Designing a minibinder against a bacterial NAD-dependent epimerase/dehydratase family protein

Target sequence: MNLPHGGYKPEVGAPDELAASHHIFITGGTGYIGRHLVPVLLARNHRVRLLCRDGSEKKAPEGCEIVPGDALQKSSFQDHIGPCDTFLHMVGVSHPNPLKSEQFKKVDLASVYAAVDAAQSAGIRHFIYISVGQPAPVMKSFTRVRAECEALIRTSGLAATIVRPWYVLGPGHRWPYALMPVYWLLERIPSTRSTALRLGLVKLENMLAALVHAVEHPCRSIENCILEVQQIRNFHLNP

Starting binder: MTDQEFLELILELQNVHQMIYDRIAAELNGDDPNDSDFDGFDGSGKMDDLDDKMFDLMVPILAPLVPAFLRERARRLRQ

Computed backbone of the complex, before any changes:
């Protein structure tokens, strides 16, 4: 029996819903979000296969299966997806900024091509992609590439959840806390409110909760399910 | 400046902050900031110190900027 961690309450219905343990293939899982997410998924009785580049294996959380490979090279990992039902793609250029415009295509876009193709071939039942808030009046090369990535996923026929954070704040990413009072102000000004909410700050705990929810409640729509900042903020693990 | 221009300024400040963060982090880790690298870097002990310094850098920029915006906005709304 796979029970949720802490605060468990049986749902109306069969215990089979509580036994829905997932086997997740994760790319980009040694990054900021991934290293905090993987232990939570494991504690909730999910199984994780984590794609690791050479030299990154020691960054992997304990308890997951390590798959050596390169997220940009489908042939390096496609045969290792096998038993996974879920593909969680978190690959992207770190600390995106206007100086990295060429890298967004070389890394973010290329990795989605490889991941979507591999997921289709492996019969993945749910694809989860960390995208970015859009539209935005800044970072246009970045948001344009991420929109193209979303389009690739949408046309692939994969059942998918697209998560669109802006800046994620938490341990090790504390500098965005300086912006919280400014966002509070902008959210109260009618002309800026919509953009400030869409391109707002996301606490790591809410981001993790949203991703856990996406794993545990696969998108069943022909059209992709999209989680934006305001929706991400509403997810909580074990209040 | 207008409300929308202020919003865009704050978003651009985030970009500049990310550019500075990325460059310093690459120097601390010995990486070439222009290399394609999709793994990025994590919040190691050196990165925690950088994160704190970047927070400290942001505050003095915002401290005069926000009151100046609010004074100008109040002036516009009185017209």
């Amino acid at each position: 029996m796979n029970l949720p961690h802490g605060g468990y309450k049986p749902e109306v219905g069969a215990p089979d819903e509580l036994a829905a343990s997932h086997h997740i293939f994760i790319t980009g899982g040694t990054g900021y979000i991934g290293r905090h997410l993987v232990p939570v998924l494991l504690a909730r009785n999910h199984r994780v296969r984590l794609l690791c580049r050479d030299g990154s294996e020691k960054k992997a959380p304990e308890g997951c299966e390590i798959v050596p490979g390169d997220a940009l090279q489908k042939s390096s990992f496609q045969d290792h997806i096998g038993p996974c039902d879920t593909f969680l793609h978190m690959v992207g250029v770190s600390h995106p900024n206007p100086l990295k415009s060429e890298q967004f295509k070389k890394v973010d876009l290329a990795s989605v091509y490889a991941a979507v193709d591999a997921a289709q071939s492996a019969g993945i039942r749910h694809f989860i992609y960390i995208s970015v808030g859009q539209p935005a009046p800044v970072m246009k090369s970045f948001t344009r590439v991420r929109a193209e990535c979303e389009a690739l996923i949408r046309t692939s026929g994969l059942a998918a959840t697209i998560v669109r954070p802006w800046y994620v704040l938490g341990p090790g990413h504390r500098w965005p806390y300086a912006l919280m009072p400014v966002y509070w102000l902008l959210e109260r000004i009618p002309s800026t409110r919509s953009t400030a909410l869409r391109l707002g700050l996301v606490k790591l705990e809410n981001m993790l909760a949203a991703l856990v929810h996406a794993v545990e409640h696969p998108c069943r729509s022909i059209e992709n399910c999209i989680l934006e900042v305001q929706q991400i903020r509403n997810f909580h693990l074990n209040p | 400046m207008t409300d929308q221009e202020f919003l865009e300024l704050i978003l651009e400040l985030q970009n500049v902050h990310q550019m500075i963060y990325d460059r310093i982090a690459a120097e601390l880790n010995g990486d070439d900031p222009n290399d394609s690298d999709f793994d990025g870097f994590d919040g190691s002990g050196k990165m925690d110190d950088l994160d704190d310094k970047m927070f400290d850098l942001m505050v003095p920029i915002l401290a005069p900027l926000v009151p100046a915006f609010l004074r100008e906005r109040a002036r516009r709304l009185r017209q």

All structures and outcomes here are model predictions, and experiments might show something different.

Q: What does Q4T/F38I do to the starting binder, our first baseline?

A: The pair is predicted to be neutral, so the baseline stays. In the binder's first helix, Thr4 rests against the target's Ser191, which Gln4 only grazed. In the binder's loop, Phe38 had no steady partner, whereas Ile38 meets the target's Arg53, Leu72 and Val91. That largely nonpolar patch suits isoleucine, yet no overall gain follows.

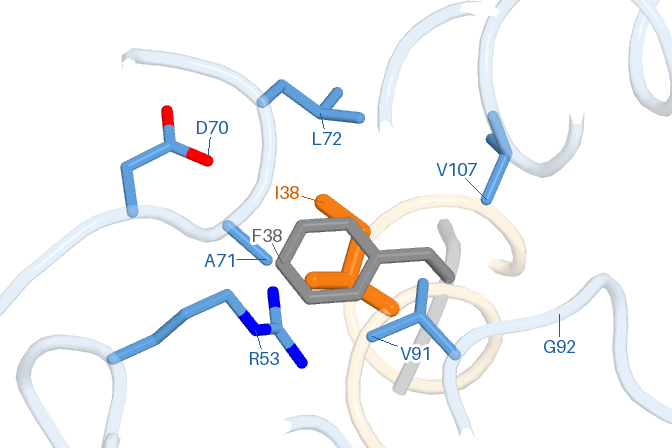
F38I beside the target's Arg53, Leu72 and Val91, with the old side chain gray, the new one orange and target residues blue. Here and below, any dashes link polar atoms that lie close in one sampled model; the text follows the consensus of the predictions, so the two can differ.

Q: How does F38Y/F55L fare?

A: It scores level with the baseline and is set aside. Tyr38 reaches the same target patch plus Val107, and its hydroxyl allows a hydrogen bond to the target's Asp70. In the binder's second helix, Leu55 keeps the contacts Phe55 made with the target's Trp175 and Ala178 but loses Tyr177. A gain and a loss may cancel, or both may be small.

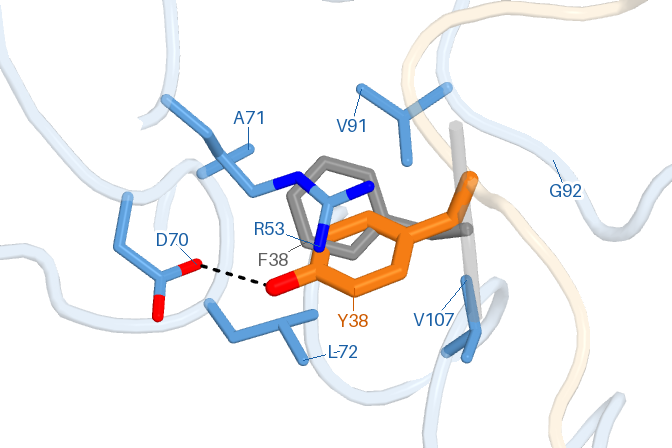
F38Y with the target's Arg53, Asp70, Leu72, Val91 and Val107.

Q: And D3G/F38Y?

A: This design is a poorer predicted binder and is dropped. Asp3 lay against the target's Ile189 and hydrogen-bonded to Ser191; glycine, with no side chain, does neither. Tyr38 now only brushes the target's Ser94 and His95, so its earlier placement is not dependable. Either change could contribute.

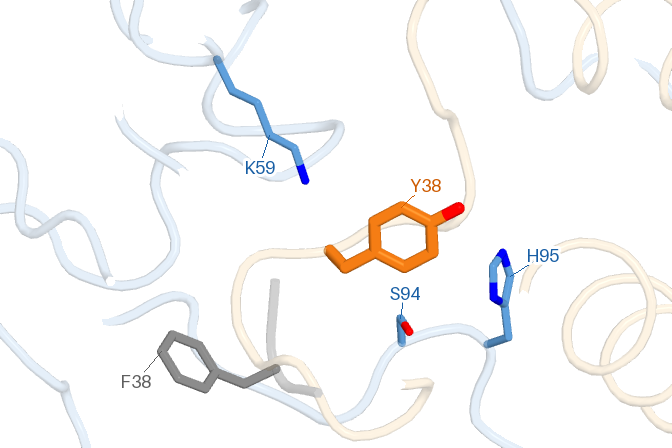
F38Y near the target's Ser94 and His95, with the old binder laid onto the new pose.

Q: What comes of G43W/F55Y?

A: Predicted affinity is about the same, and the baseline holds. In the binder's loop, Trp43 hardly reaches the target's Arg35, just like the glycine it replaces. Tyr55 preserves the contacts of Phe55 with the target's Trp175, Tyr177 and Ala178, as one might expect from keeping the ring.

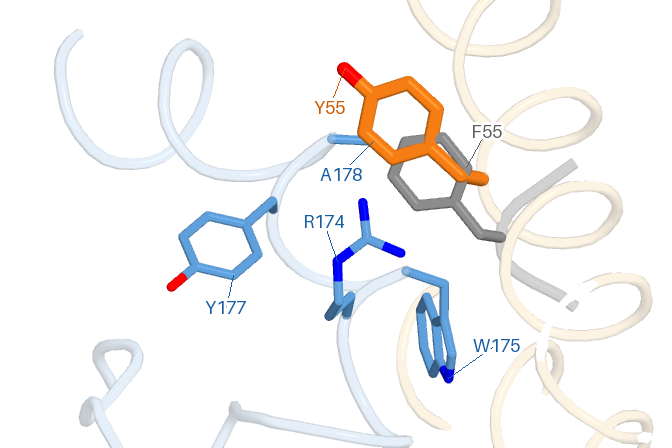
F55Y with the target's Trp175, Tyr177 and Ala178.

Q: What about D22N/S36Y?

A: The calculation favors this design, and it becomes the baseline. In the first helix, Asn22 stays against the target's His95 and replaces the salt bridge from Asp22 to the target's Lys100 with a hydrogen bond. In the loop, Ser36 only skimmed the target's Val107, whereas Tyr36 nestles among Arg53, Leu72, Val91 and Val107 and hydrogen-bonds to Asp70.

A ring tipped with a hydroxyl suits this mix of nonpolar surface and carboxylate. However, Tyr38 made the same contacts in a neutral design, and neither new edit is tested alone, so the credit belongs to the pair.

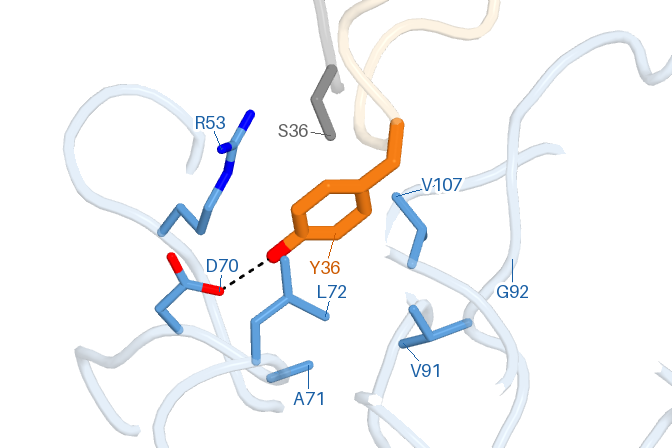
S36Y among the target's Arg53, Asp70, Leu72, Val91 and Val107, with the old binder laid onto the new pose.

Q: Does Q4L change anything?

A: The calculation shows no real preference, and the edit is not kept. Leu4 leans on the target's Thr192, where Gln4 made only glancing contact. Together with the threonine result, this suggests a tolerant position at the rim of the interface.

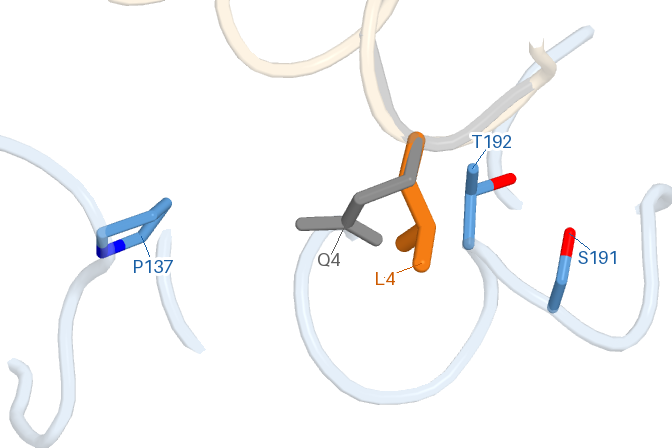
Q4L near the target's Pro137, Ser191 and Thr192.

Q: Where does D39T/D51N land?

A: It scores below the baseline and is discarded. The binder's loop loses the salt bridge from Asp39 to the target's Arg35, and Thr39 finds no firm replacement. In the second helix, Asn51 retains hydrogen bonds to the backbone of the target's Arg174 and Trp175, but not the salt bridge Asp51 made with Arg174. Removing negative charge beside these arginines is a plausible cost, though the two effects cannot be separated.

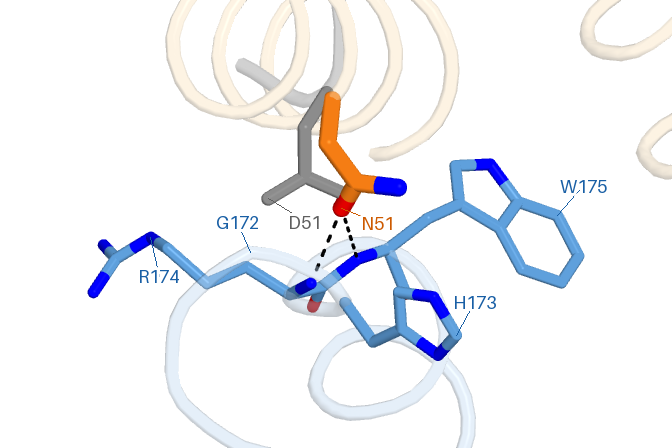
D51N beside the target's Gly172, His173, Arg174 and Trp175.

Q: What happens with G40P?

A: This edit is expected to enhance affinity, and it joins the baseline. Gly40 scarcely met the target's His95, and Pro40 has no steady target contact, so direct packing does not explain the result. Proline restricts the backbone and may settle the binder's loop into a useful shape. Elsewhere, the binder's Gln18 gains hydrogen bonds to the target's His173 and Trp175, while a few other first-helix contacts lapse.

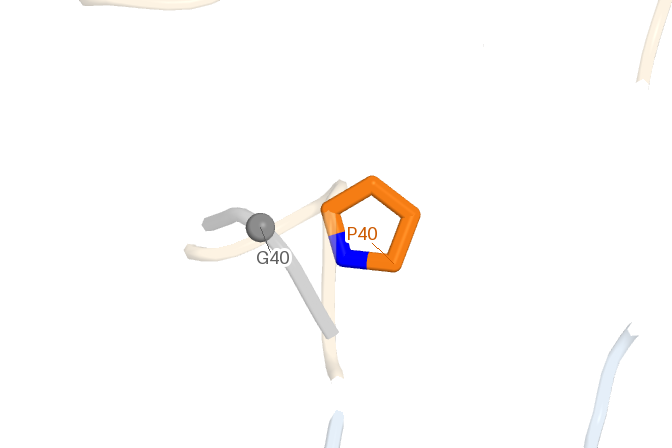
G40P, with no target residue close enough to be drawn.

Q: How does D37Q compare?

A: It is predicted to be neutral, leaving the baseline in place. Asp37, in the binder's loop, formed a salt bridge with the target's Arg53. Gln37 stays against that arginine and hydrogen-bonds to it instead, so an uncharged polar partner appears sufficient here.

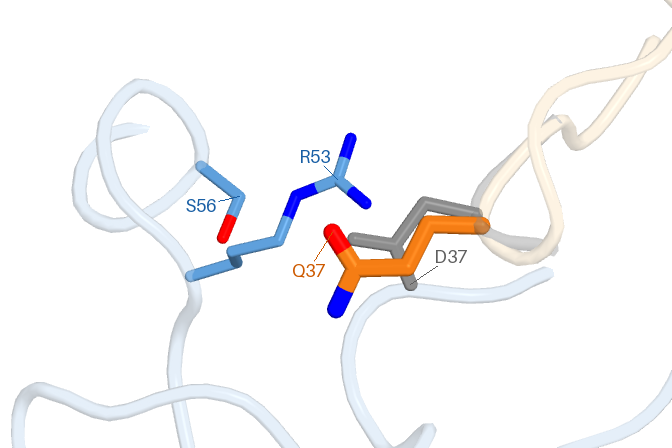
D37Q with the target's Arg53 and Ser56.

Q: What is the effect of F55A/L70W?

A: The pair is disfavored by the calculation and left behind. Ala55 still touches the target's Trp175 but cannot span to Tyr177 and Ala178 as Phe55 did. Farther along the second helix, Trp70 meets only the target's Leu185, as Leu70 did. Lost nonpolar coverage at position 55 is a reasonable suspect, although the binder's Gln18 also loses its hydrogen bonds to the target's His173 and Trp175.

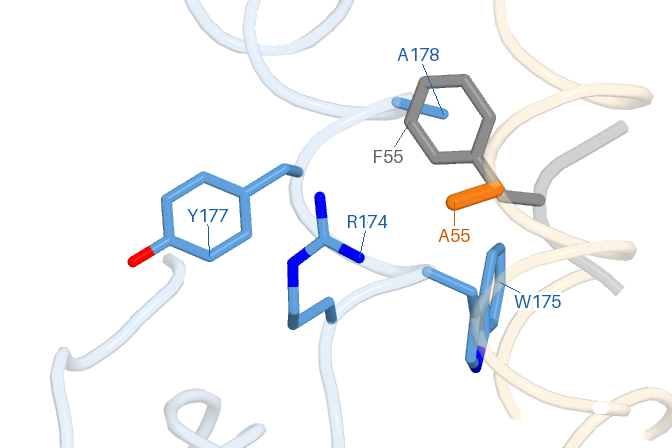
F55A facing the target's Trp175, Tyr177 and Ala178.

Q: What does D3N do?

A: It is predicted to be strongly deleterious and is rejected. Asn3 remains against the target's Ile189 but loses the hydrogen bond from Asp3 to Ser191, as glycine did. A carboxylate is a stronger acceptor than an amide, and near a helix's N-terminus its charge can also stabilize the helix. Contacts shift as far away as the binder's Gln14 and Gln18, so the cost may extend beyond that bond.

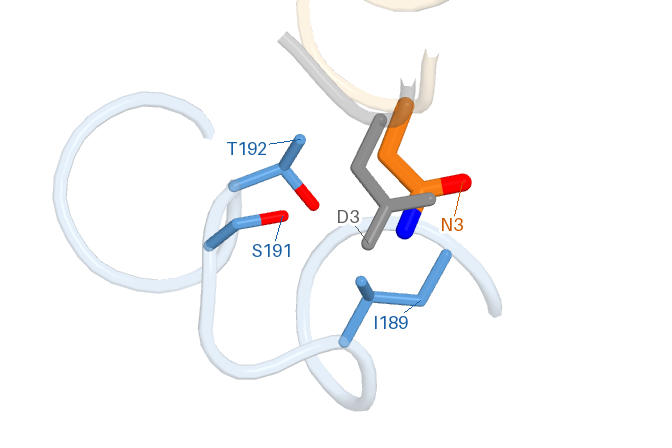
D3N near the target's Ile189, Ser191 and Thr192.

Q: How about L7N/D51N?

A: This design scores far below the baseline and is not retained. Asn7 keeps the contacts of Leu7 with the target's Leu186 and Thr192 but loses Thr195, and puts a polar amide against a leucine. In this baseline, Asp51 hydrogen-bonds to the backbone of the target's His173, Arg174 and Trp175; Asn51 bonds to the Gly172 backbone instead. A carboxylate probably suits that run of backbone NH groups better, but D51N is never tested alone.

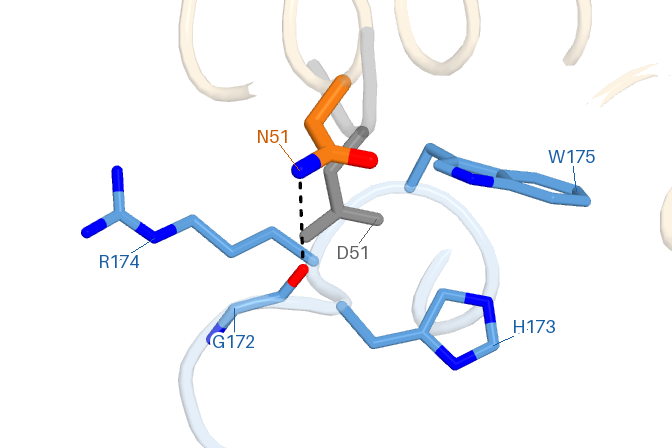
D51N alongside the target's Gly172, His173, Arg174 and Trp175.

Q: What follows from M19I/F55V?

A: These edits are expected to reduce affinity, so the baseline stands. In the first helix, Met19 touched the target's His95 and Pro98, with a backbone hydrogen bond to His95; Ile19 meets Asn97 and Leu99 instead. Val55, like alanine, reaches only the target's Trp175. Leucine and tyrosine at position 55 both appeared in neutral designs, suggesting a need for bulk there, though each variant came with another edit.

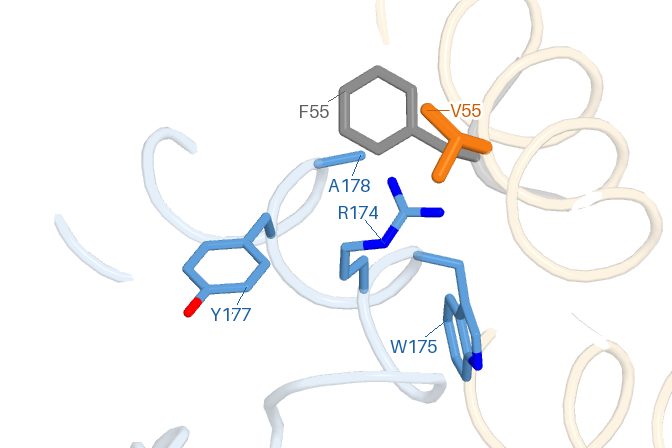
F55V opposite the target's Trp175, Tyr177 and Ala178.

Q: What does the calculation make of R73Q?

A: It disfavors the edit, which is dropped. Late in the second helix, Gln73 touches the target's Ile189 just as Arg73 did, so the local contacts offer no explanation. The effect may be indirect, since the binder's Asp3 and Leu7 lose touch with the target's Ile189 and Leu186, respectively.

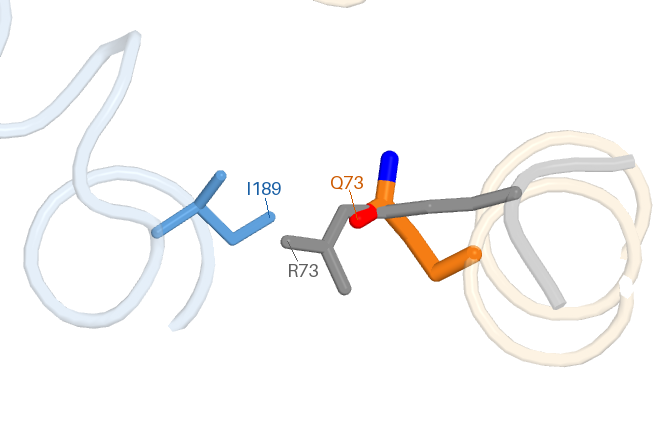
R73Q next to the target's Ile189.

Q: And F69Y?

A: The result is a poorer predicted binder, and Phe69 stays. That second-helix ring lay against the target's Leu185 and Ile189, whereas Tyr69 keeps only Leu185. The added hydroxyl may be ill suited to this nonpolar surface. The binder's Asp3 also loses its hydrogen bond to the target's Ser191.

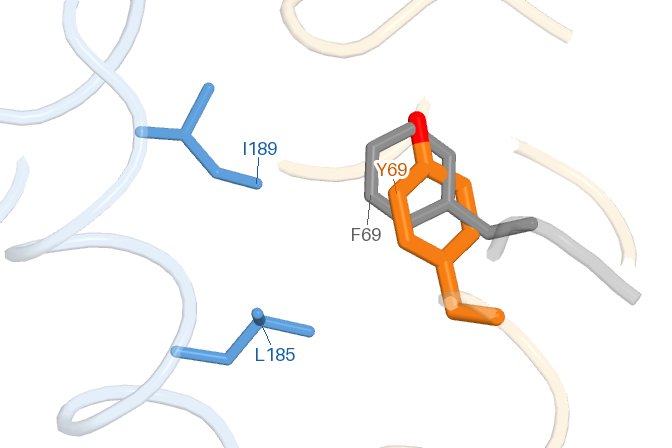
F69Y with the target's Leu185 and Ile189.

Q: How does Q14R/L62A turn out?

A: It is expected to reduce affinity sharply and is not adopted. In the first helix, Gln14 hydrogen-bonded to the target's Trp166, Tyr167 and Tyr183. Arg14 still lies against Trp166 and Tyr167 but bonds only to the Trp166 backbone. In the second helix, Ala62 touches the target's Ala178, giving up the contacts of Leu62 with Leu179 and Val182. Both a disrupted polar network and lost hydrophobic packing could contribute.

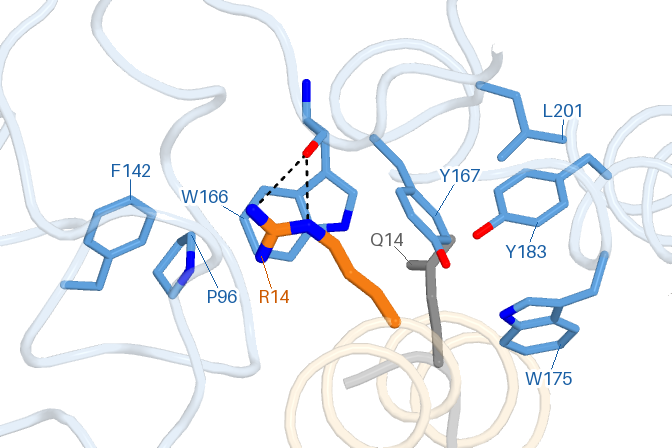
Q14R among the target's Trp166, Tyr167, Trp175 and Tyr183.

The best design carries D22N/S36Y/G40P. It is a far better predicted binder than the start, and its interface is modelled with confidence.

Final binder: MTDQEFLELILELQNVHQMIYNRIAAELNGDDPNDYDFDPFDGSGKMDDLDDKMFDLMVPILAPLVPAFLRERARRLRQ

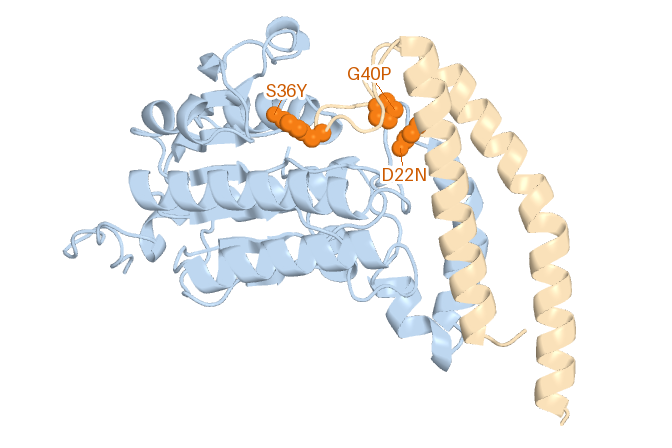
The final complex, with the target pale blue, the binder pale orange and side chains that differ from the start as orange spheres.

What, then, does this target want? The predictions favor nonpolar coverage of its helical face from Trp175 to Leu186 and of nearby Ile189, supplied by binder residues including Leu7, Phe55, Leu62 and Phe69. Position 55 seems to need a large side chain, and position 69 prefers phenylalanine to tyrosine. They also favor well-placed polar groups on the binder: Asp3 at the target's Ser191, Gln14 at its Trp166 and Tyr183, and Asp51 at its backbone from His173 to Trp175. Of these, only Asp3 is tested alone.

In the binder's loop, the predictions favor proline at 40 and, together with Asn22, a tyrosine at 36 that fills the target's patch beside Asp70. Asp39, paired with the target's Arg35, may be worth keeping, while binder positions 4, 37 and 43 appear tolerant. The calculations argue against removing the binder's charge at 3 or 51, replacing its Arg73 with glutamine, or making its hydrophobic contact residues much smaller or more polar.